Replacements in a two-helix minibinder, and what the target makes of them

The target is an HU family DNA-binding protein from Parabacteroides.

Target sequence: MNKVQLAHRLAKRLHITDHDSIGYLNALSEEVGMILASGETITIQNFGVFAPWHQTARPGRNPKDGSPHDVPARTSVKFKPGKLMLERLNQLTKVTGRNNIK
Starting binder sequence: SSSSSMSPEELRKLLEDMEIPLAVQIFIVAEIIDWMEKNSGEIDPEERERLEAFKKILVELLDEIEAALAEIDAADDSSG

Predicted complex (target, then binder):
């Protein structure tokens, strides 16, 4: 699913126009990027936590020949799902996909 | 038995209550993956791959919700 398809589905659910839905998604995307670039976490209660994670440079090996090769500093993002989100997903599997067929 | 303790209306509400949060979660995960790609020179590819796999699971669940809602709508129409 791409952004335009998601915007259309949200617009139908929220009873707003596709144009307004795209505008809200763009604004959310900009805010997410700014928060992560500042080194801050994004916490959405009952959904999860997105945390930037900066790894310092460390010793390593060149994978081609095994010679010493420093691993440069790098940035990642870690996601941890919230308990309520996991519980709702488990309820869904009980009453839909697997249960509806048999 | 076709009858259960959960009515079609109760099941519909459960599925609809999950649909919007799941769609928002898919969008947020997708935007974070896109952010990582734009900053990819120093991004851990294993973490990116984990998020892409997680996003795929969420999309599959959303498709299952929509299919279940369509089955409820079809049954509700035939019951009159």
């Amino acid at each position: 699913m791409n952004k335009v398809q998601l915007a259309h589905r949200l617009a139908k659910r929220l009873h707003i126009t596709d144009h307004d839905s795209i505008g809200y998604l763009n604004a959310l995307s900009e805010e997410v990027g700014m928060i992560l670039a500042s080194g801050e976490t994004i916490t959405i209660q009952n959904f999860g936590v997105f945390a930037p994670w900066h790894q310092t440079a460390r010793p390593g090996r060149n994978p081609k020949d095994g010679s010493p090769h420093d691993v440069p500093a790098r940035t990642s993002v870690k996601f941890k799902p919230g308990k309520l989100m996991l519980e709702r997903l488990n309820q869904l599997t009980k009453v839909t996909g697997r249960n509806n067929i048999k | 038995s076709s009858s259960s303790s959960m009515s079609p209306e109760e099941l519909r509400k459960l599925l609809e209550d999950m649909e919007i949060p799941l769609a928002v979660q898919i969008f947020i995960v997708a935007e974070i993956i896109d952010w990582m790609e734009k900053n990819s020179g120093e991004i851990d590819p294993e973490e990116r791959e984990r998020l892409e796999a997680f996003k795929k699971i969420l999309v599959e669940l959303l498709d299952e919700i929509e299919a279940a809602l369509a089955e409820i709508d079809a049954a509700d129409d035939s019951s009159g």

Every structure and every outcome below was computed by scoring modelled interfaces; nothing was measured at the bench.

Verdict on Q25F, E31T and E66Q, made together? Positions 25 and 31 sit on the binder's first helix and 66 on its second. The starting design has no settled modelled pose, so no contacts can be named for the old residues. Neutral, by prediction. The new side chains have no dependable contacts either, so the model offers no reason, and the working design stays as it was.

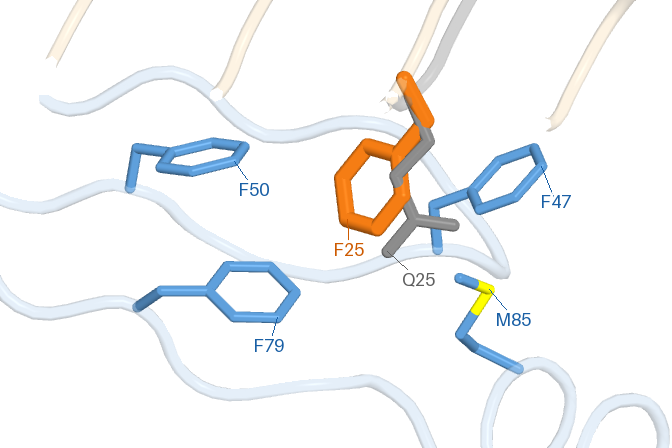
Close-up of Q25F, with the old side chain gray, the new one orange and target residues F47, F50, F79 and M85 blue. The close-ups each come from a single predicted structure, whose polar contacts are dashed; only those that persist from model to model count as bonds in the text.

Kindly say what you would expect M36F, E42Q and I65V to do to the strength of binding, if anything. M36 is on helix 1, E42 in the loop between the helices and I65 on helix 2, again with no reliable contacts to list. Probably nothing, the prediction says. The pose remains unsettled, so the contacts explain nothing here, and the three replacements are dropped.

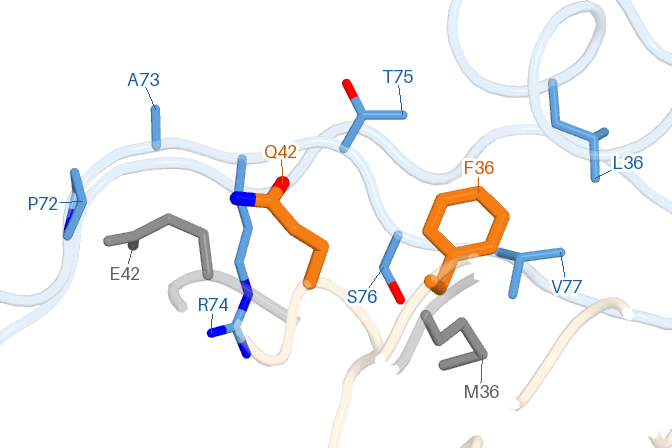
Close-up of M36F and E42Q, with target residues L36, P72, A73, R74, T75, S76 and V77.

Rate Q25K as positive, negative or null for affinity. It stands alone this time, on helix 1, and Q25 has no contact that can be trusted. Positive, most likely: the predicted gain is plain, and K25 is carried forward. In the new model K25 lies against the target's F47. A likely reason is that lysine's long carbon chain can cover a greasy ring while its charged end stays in water.

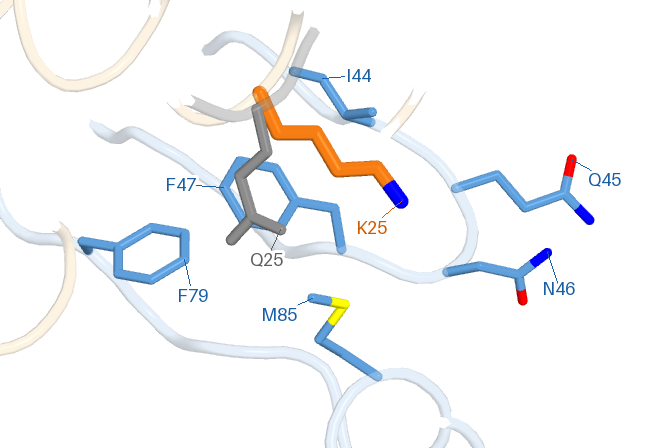
Close-up of Q25K, with target residues I44, Q45, N46, F47, F79 and M85.

In which direction do L51P and A67Q push binding? Both are on helix 2. L51 rests on the target's F79, while A67 only grazes the target's R98. Downward, and by a large margin in the prediction. The confident pose is gone, and the working design is kept. Proline fits poorly in the middle of a helix, so L51P is the likelier culprit, though the pair was not separated.

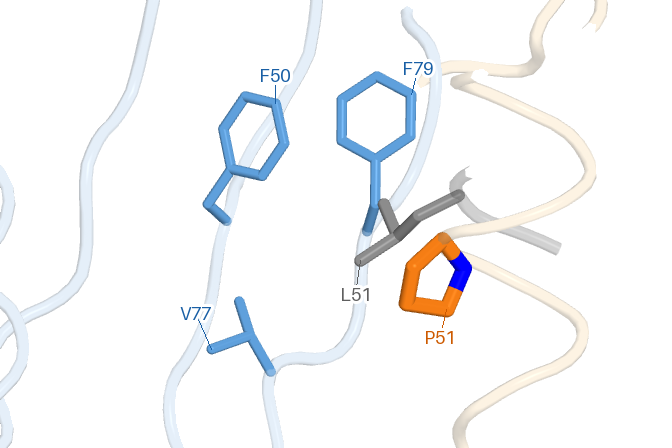
Close-up of L51P, laid onto the earlier design's pose, with target residues F50, V77 and F79.

Are L58V and L61F likely to be harmful to binding? On helix 2, L58 packs against the target's F47, and L61 against its L89, L92 and I101. Yes, likely harmful, to a plain degree. Neither new residue has a dependable contact, and both are set aside. Valine is shorter than leucine and phenylalanine bulkier, so either change may have upset the fit; the trial cannot say which.

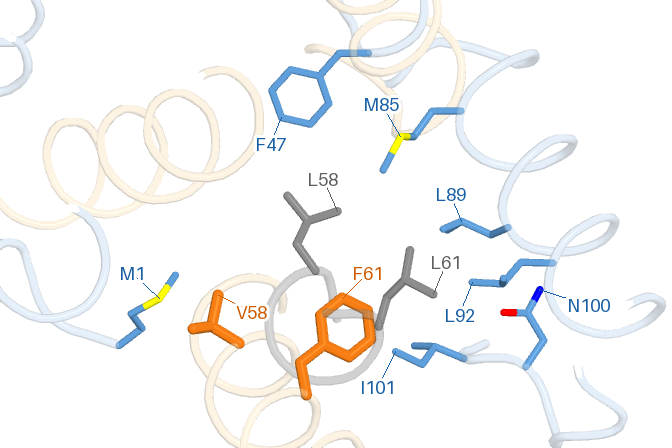
Close-up of L61F and L58V, laid onto the earlier design's pose, with target residues M1, F47, M85, L89, L92, N100 and I101.

Verdict on E47D with L61M? Both are on helix 2. E47 comes only loosely near the target's S76, V77 and K78, and L61 covers its L89, L92 and I101. Beneficial, by a plain predicted margin, and both are carried forward. D47 now forms a salt bridge with the target's K78 and its side chain hydrogen-bonds to the backbone of F79. M61 moves to R88, and the binder's L51 gains F50. There are costs: the binder's I32 leaves V77, and its E66 loses a salt bridge with R9. The new charge pairing may help, but the credit is shared.

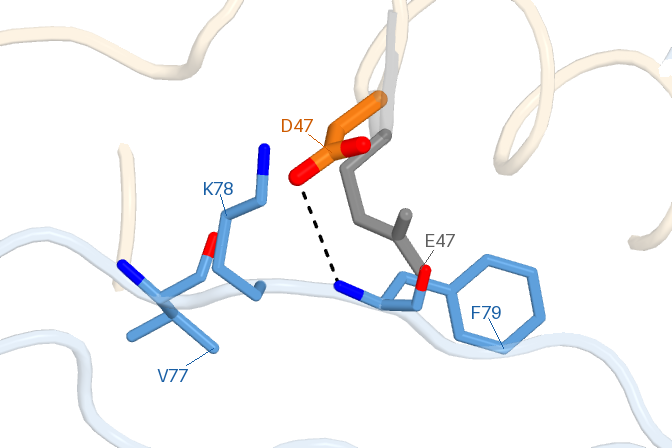
Close-up of E47D, with the old binder laid onto the new pose and target residues V77, K78 and F79.

Kindly say what you would expect L62A, made alone, to do to the strength of binding. L62, on helix 2, just brushes the target's M1. Probably weaken it, and the predicted loss is large. The pose is no longer confident, and L62 stays. So slight a contact does not explain so big a drop; perhaps this leucine matters more for holding the binder's own helices together.

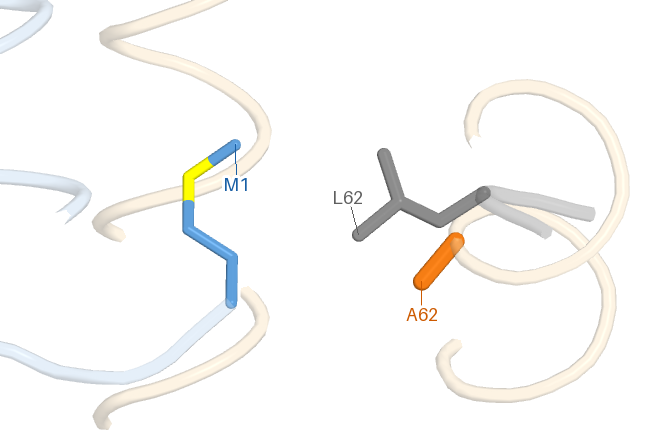
Close-up of L62A, laid onto the earlier design's pose, with target residue M1.

Rate E16Q, W35F and E42Y, as a set, as positive, negative or null for affinity. On helix 1, E16 sits loosely by the target's R13, and W35 packs on its G33, L36, A37 and V77. E42, in the loop, has no lasting contact. Negative, most likely, to a plain degree, so the set is dropped. Q16 stays near R13, F35 keeps all its partners but V77, and Y42 reaches R74. The binder's M36 also gains S76, but its D47 loses the salt bridge with K78. Weaker charge pairing is a possible reason, with no single replacement to blame.

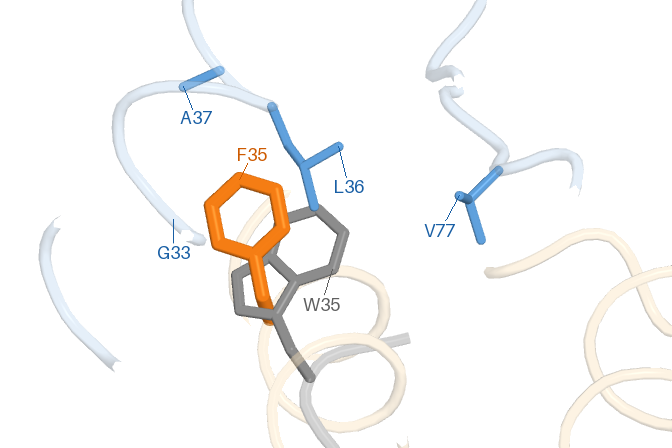
Close-up of W35F, with target residues G33, L36, A37 and V77.

In which direction do M18E and E42Y push binding? M18 is on helix 1 and E42 in the loop, and neither holds a steady contact with the target. Downward, with a large predicted loss, and the working design is unchanged. The confident pose disappears. The old contacts give no explanation, and the two replacements are not separated.

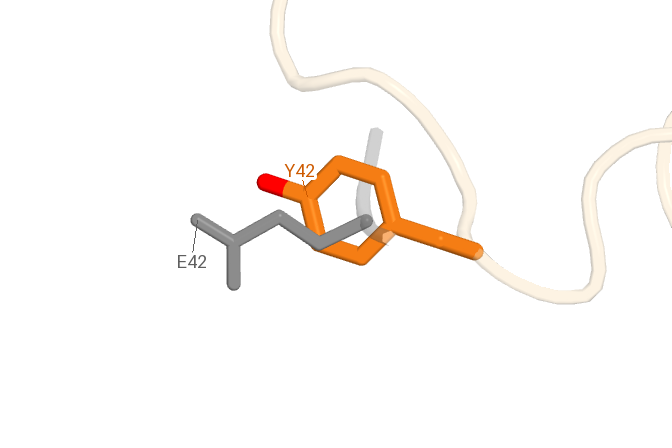
Close-up of E42Y, laid onto the earlier design's pose, with no target residue near enough to be drawn.

Is the set E16Q, F27A and E42Y likely to be harmful to binding? E16 lingers near the target's R13, E42 touches nothing steadily, and F27, on helix 1, packs on the target's K3, L6, L25 and L28. Yes, likely very harmful, and the set is rejected. None of the three new residues has a confident contact. Alanine removes a whole aromatic ring from a largely greasy patch, which probably accounts for much of the loss, though F27A was not tried alone.

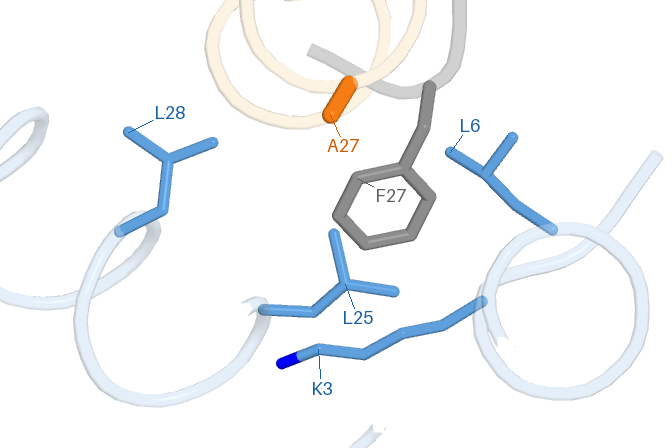
Close-up of F27A, with target residues K3, L6, L25 and L28.

Verdict on A23K and M36W? Both are on helix 1; A23 packs against the target's M1, and M36 against its V77. Detrimental, by a large predicted margin, and both are dropped. The pose is lost. Lysine brings a charge to a nonpolar contact, and tryptophan is much bulkier than methionine; either could be at fault.

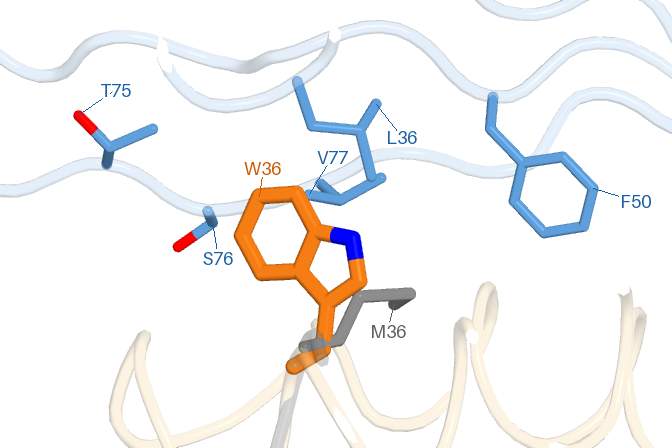
Close-up of M36W, laid onto the earlier design's pose, with target residues L36, F50, T75, S76 and V77.

Kindly say what you would expect A23L, N39Q and E42Y to do to the strength of binding. A23 touches the target's M1, while N39, late in helix 1, and E42, in the loop, have no steady partner. Probably strengthen it, plainly, and all three are carried forward. L23 covers the target's R9 and L10, Q39 still has no lasting contact, and Y42 grazes R74. Around them, the binder's E16 and E19 both form salt bridges with R13, while its I20 leaves R9. Leucine's larger nonpolar surface is a reasonable part of the explanation, but the three came together.

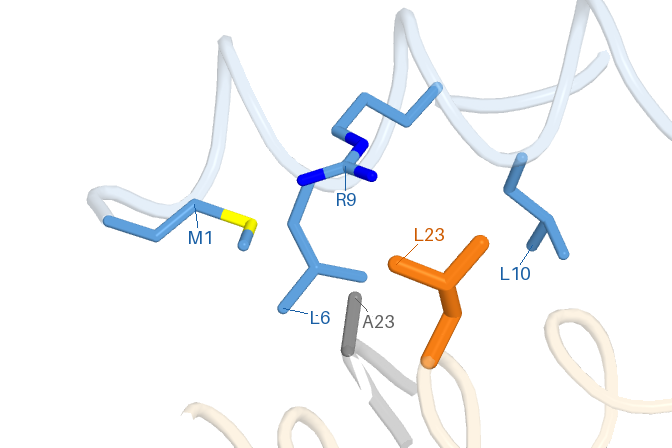
Close-up of A23L, with target residues M1, L6, R9 and L10.

Rate F27D, I32V and S40H as positive, negative or null for affinity. All are on helix 1. F27 packs on the target's K3, L6, L25, L28 and S29, I32 on its V32, L36, F50 and V77, and S40 skims its T75. Negative, most likely, and strongly so; the working design stands. No confident pose survives. Aspartate puts a charge where a ring met mostly greasy side chains, a likely cause, though I32V and S40H changed too.

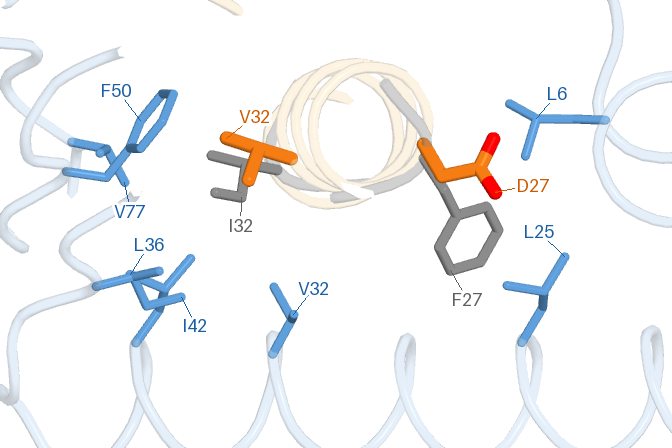
Close-up of F27D and I32V, laid onto the earlier design's pose, with target residues L6, L25, V32, L36, I42, F50 and V77.

In which direction does I57A, made alone, push binding? I57, on helix 2, packs against the target's M85 and L89. Downward, by a plain predicted step, so I57 is retained. A57 has no steady contact. The binder's M61 picks up M85 and L89, and its S40 gains R74, yet this does not make up the loss. Alanine is probably too small to cover the nonpolar surface that isoleucine covered.

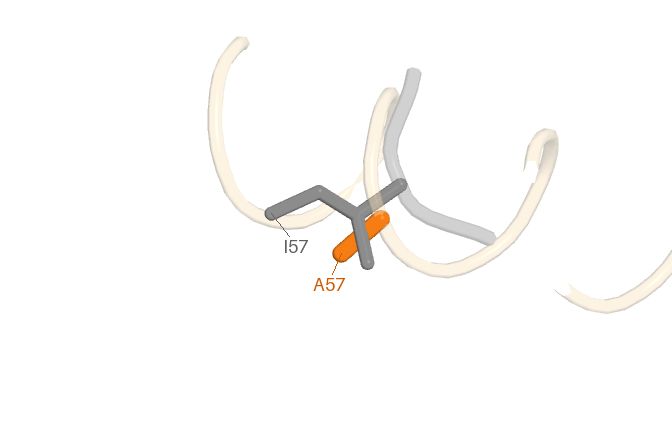
Close-up of I57A, with the old binder laid onto the new pose and no target residue near enough to be drawn.

Are L23F and K25M likely to be harmful to binding? On helix 1, L23 packs on the target's R9 and L10, while K25 passes lightly by its I44, Q45 and N46. Yes, likely very harmful, and neither is kept. Yet F23 does pack on L6 and R9, and M25 on F47, F79 and M85. The whole pose shifts: the binder's E16 swaps its salt bridge with R13 for a backbone hydrogen bond, V29 leaves F47 and L51 leaves F50, while L11 gains V95 and M61 gains L89. Good local contacts may not repay a disturbed arrangement elsewhere.

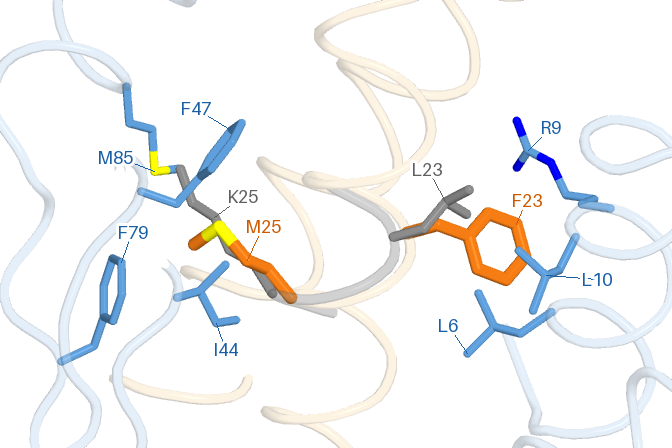
Close-up of L23F and K25M, with the old binder laid onto the new pose and target residues L6, R9, L10, I44, F47, F79 and M85.

Verdict on W35F, L51F and F54L? W35, on helix 1, packs on the target's G33, L36, A37, T75 and V77. On helix 2, L51 meets F50 and F79, and F54 meets F79, P81, M85 and L89. Beneficial, by a plain predicted margin, and all three are carried forward. F35 keeps all five of its partners, F51 adds V77, and L54 turns to F47, F50 and F79. The binder's D44 gains a salt bridge with R74 and S40 packs there too, though E19 loses its bridge with R9, V29 leaves F47 and L58 leaves M85. Aromatic and aliphatic side chains suit this nonpolar surface, but credit belongs to the set.

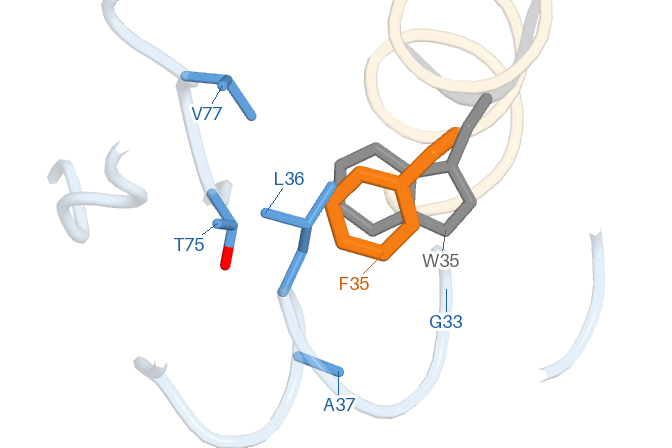
Close-up of W35F, with target residues G33, L36, A37, T75 and V77.

Kindly say what you would expect M6L, M18E and P45Q to do to the strength of binding. M6 lies in the leading loop, M18 on helix 1 and P45 at the start of helix 2; none holds a steady target contact. Probably weaken it, with a large predicted loss, and the set is dropped. The pose is lost, and the contacts do not say why. M18E has now appeared in two sets that fell far, which casts suspicion on it without proof.

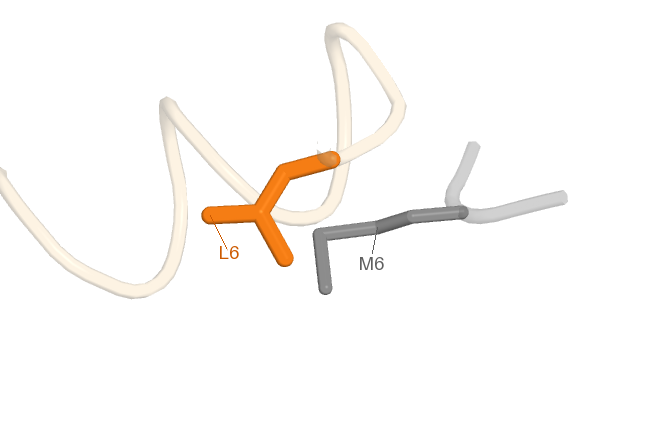
Close-up of M6L, laid onto the earlier design's pose, with no target residue near enough to be drawn.

That was the last trial. The best design overall is the one carrying Q25K, E47D, L61M, A23L, N39Q, E42Y, W35F, L51F and F54L, predicted to be far better than the start and now with a confident modelled interface.

Final binder sequence: SSSSSMSPEELRKLLEDMEIPLLVKIFIVAEIIDFMEKQSGYIDPEDRERFEALKKILVEMLDEIEAALAEIDAADDSSG

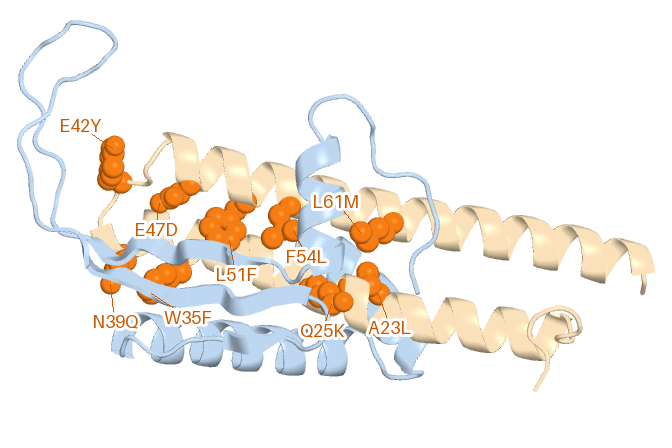
The whole final complex, with the target pale blue, the binder pale orange and the side chains that differ from the start as orange spheres.

What does this target want from a binder? The predictions favor a greasy core edged with negative charge. On helix 1, position 27 wants an aromatic ring against the target's K3, L6, L25 and L28; both sets that removed it fell far. Position 32 wants a branched nonpolar residue facing L36, F50 and V77, and phenylalanine serves at 35, beside G33, L36 and A37. Leucine looks best at 23, where lysine and phenylalanine each came with large losses in mixed sets. Lysine at 25 helped on its own.

On helix 2, the predictions favor nonpolar side chains at 51, 54, 57 and 58, over the target's F47, F50, F79 and L89. Shrinking I57 cost binding by itself, and shrinking L62 cost far more.

Around this core, acidic residues suit the target's basic ones: E16 and E19 pair with R13, E66 with R9 and R13, E31 with K3, and D44 with R74. The things to avoid are a charge or a small residue at 27, proline at 51 and, more tentatively, glutamate at 18. A replacement that adds contacts can still lose if it shifts the whole pose.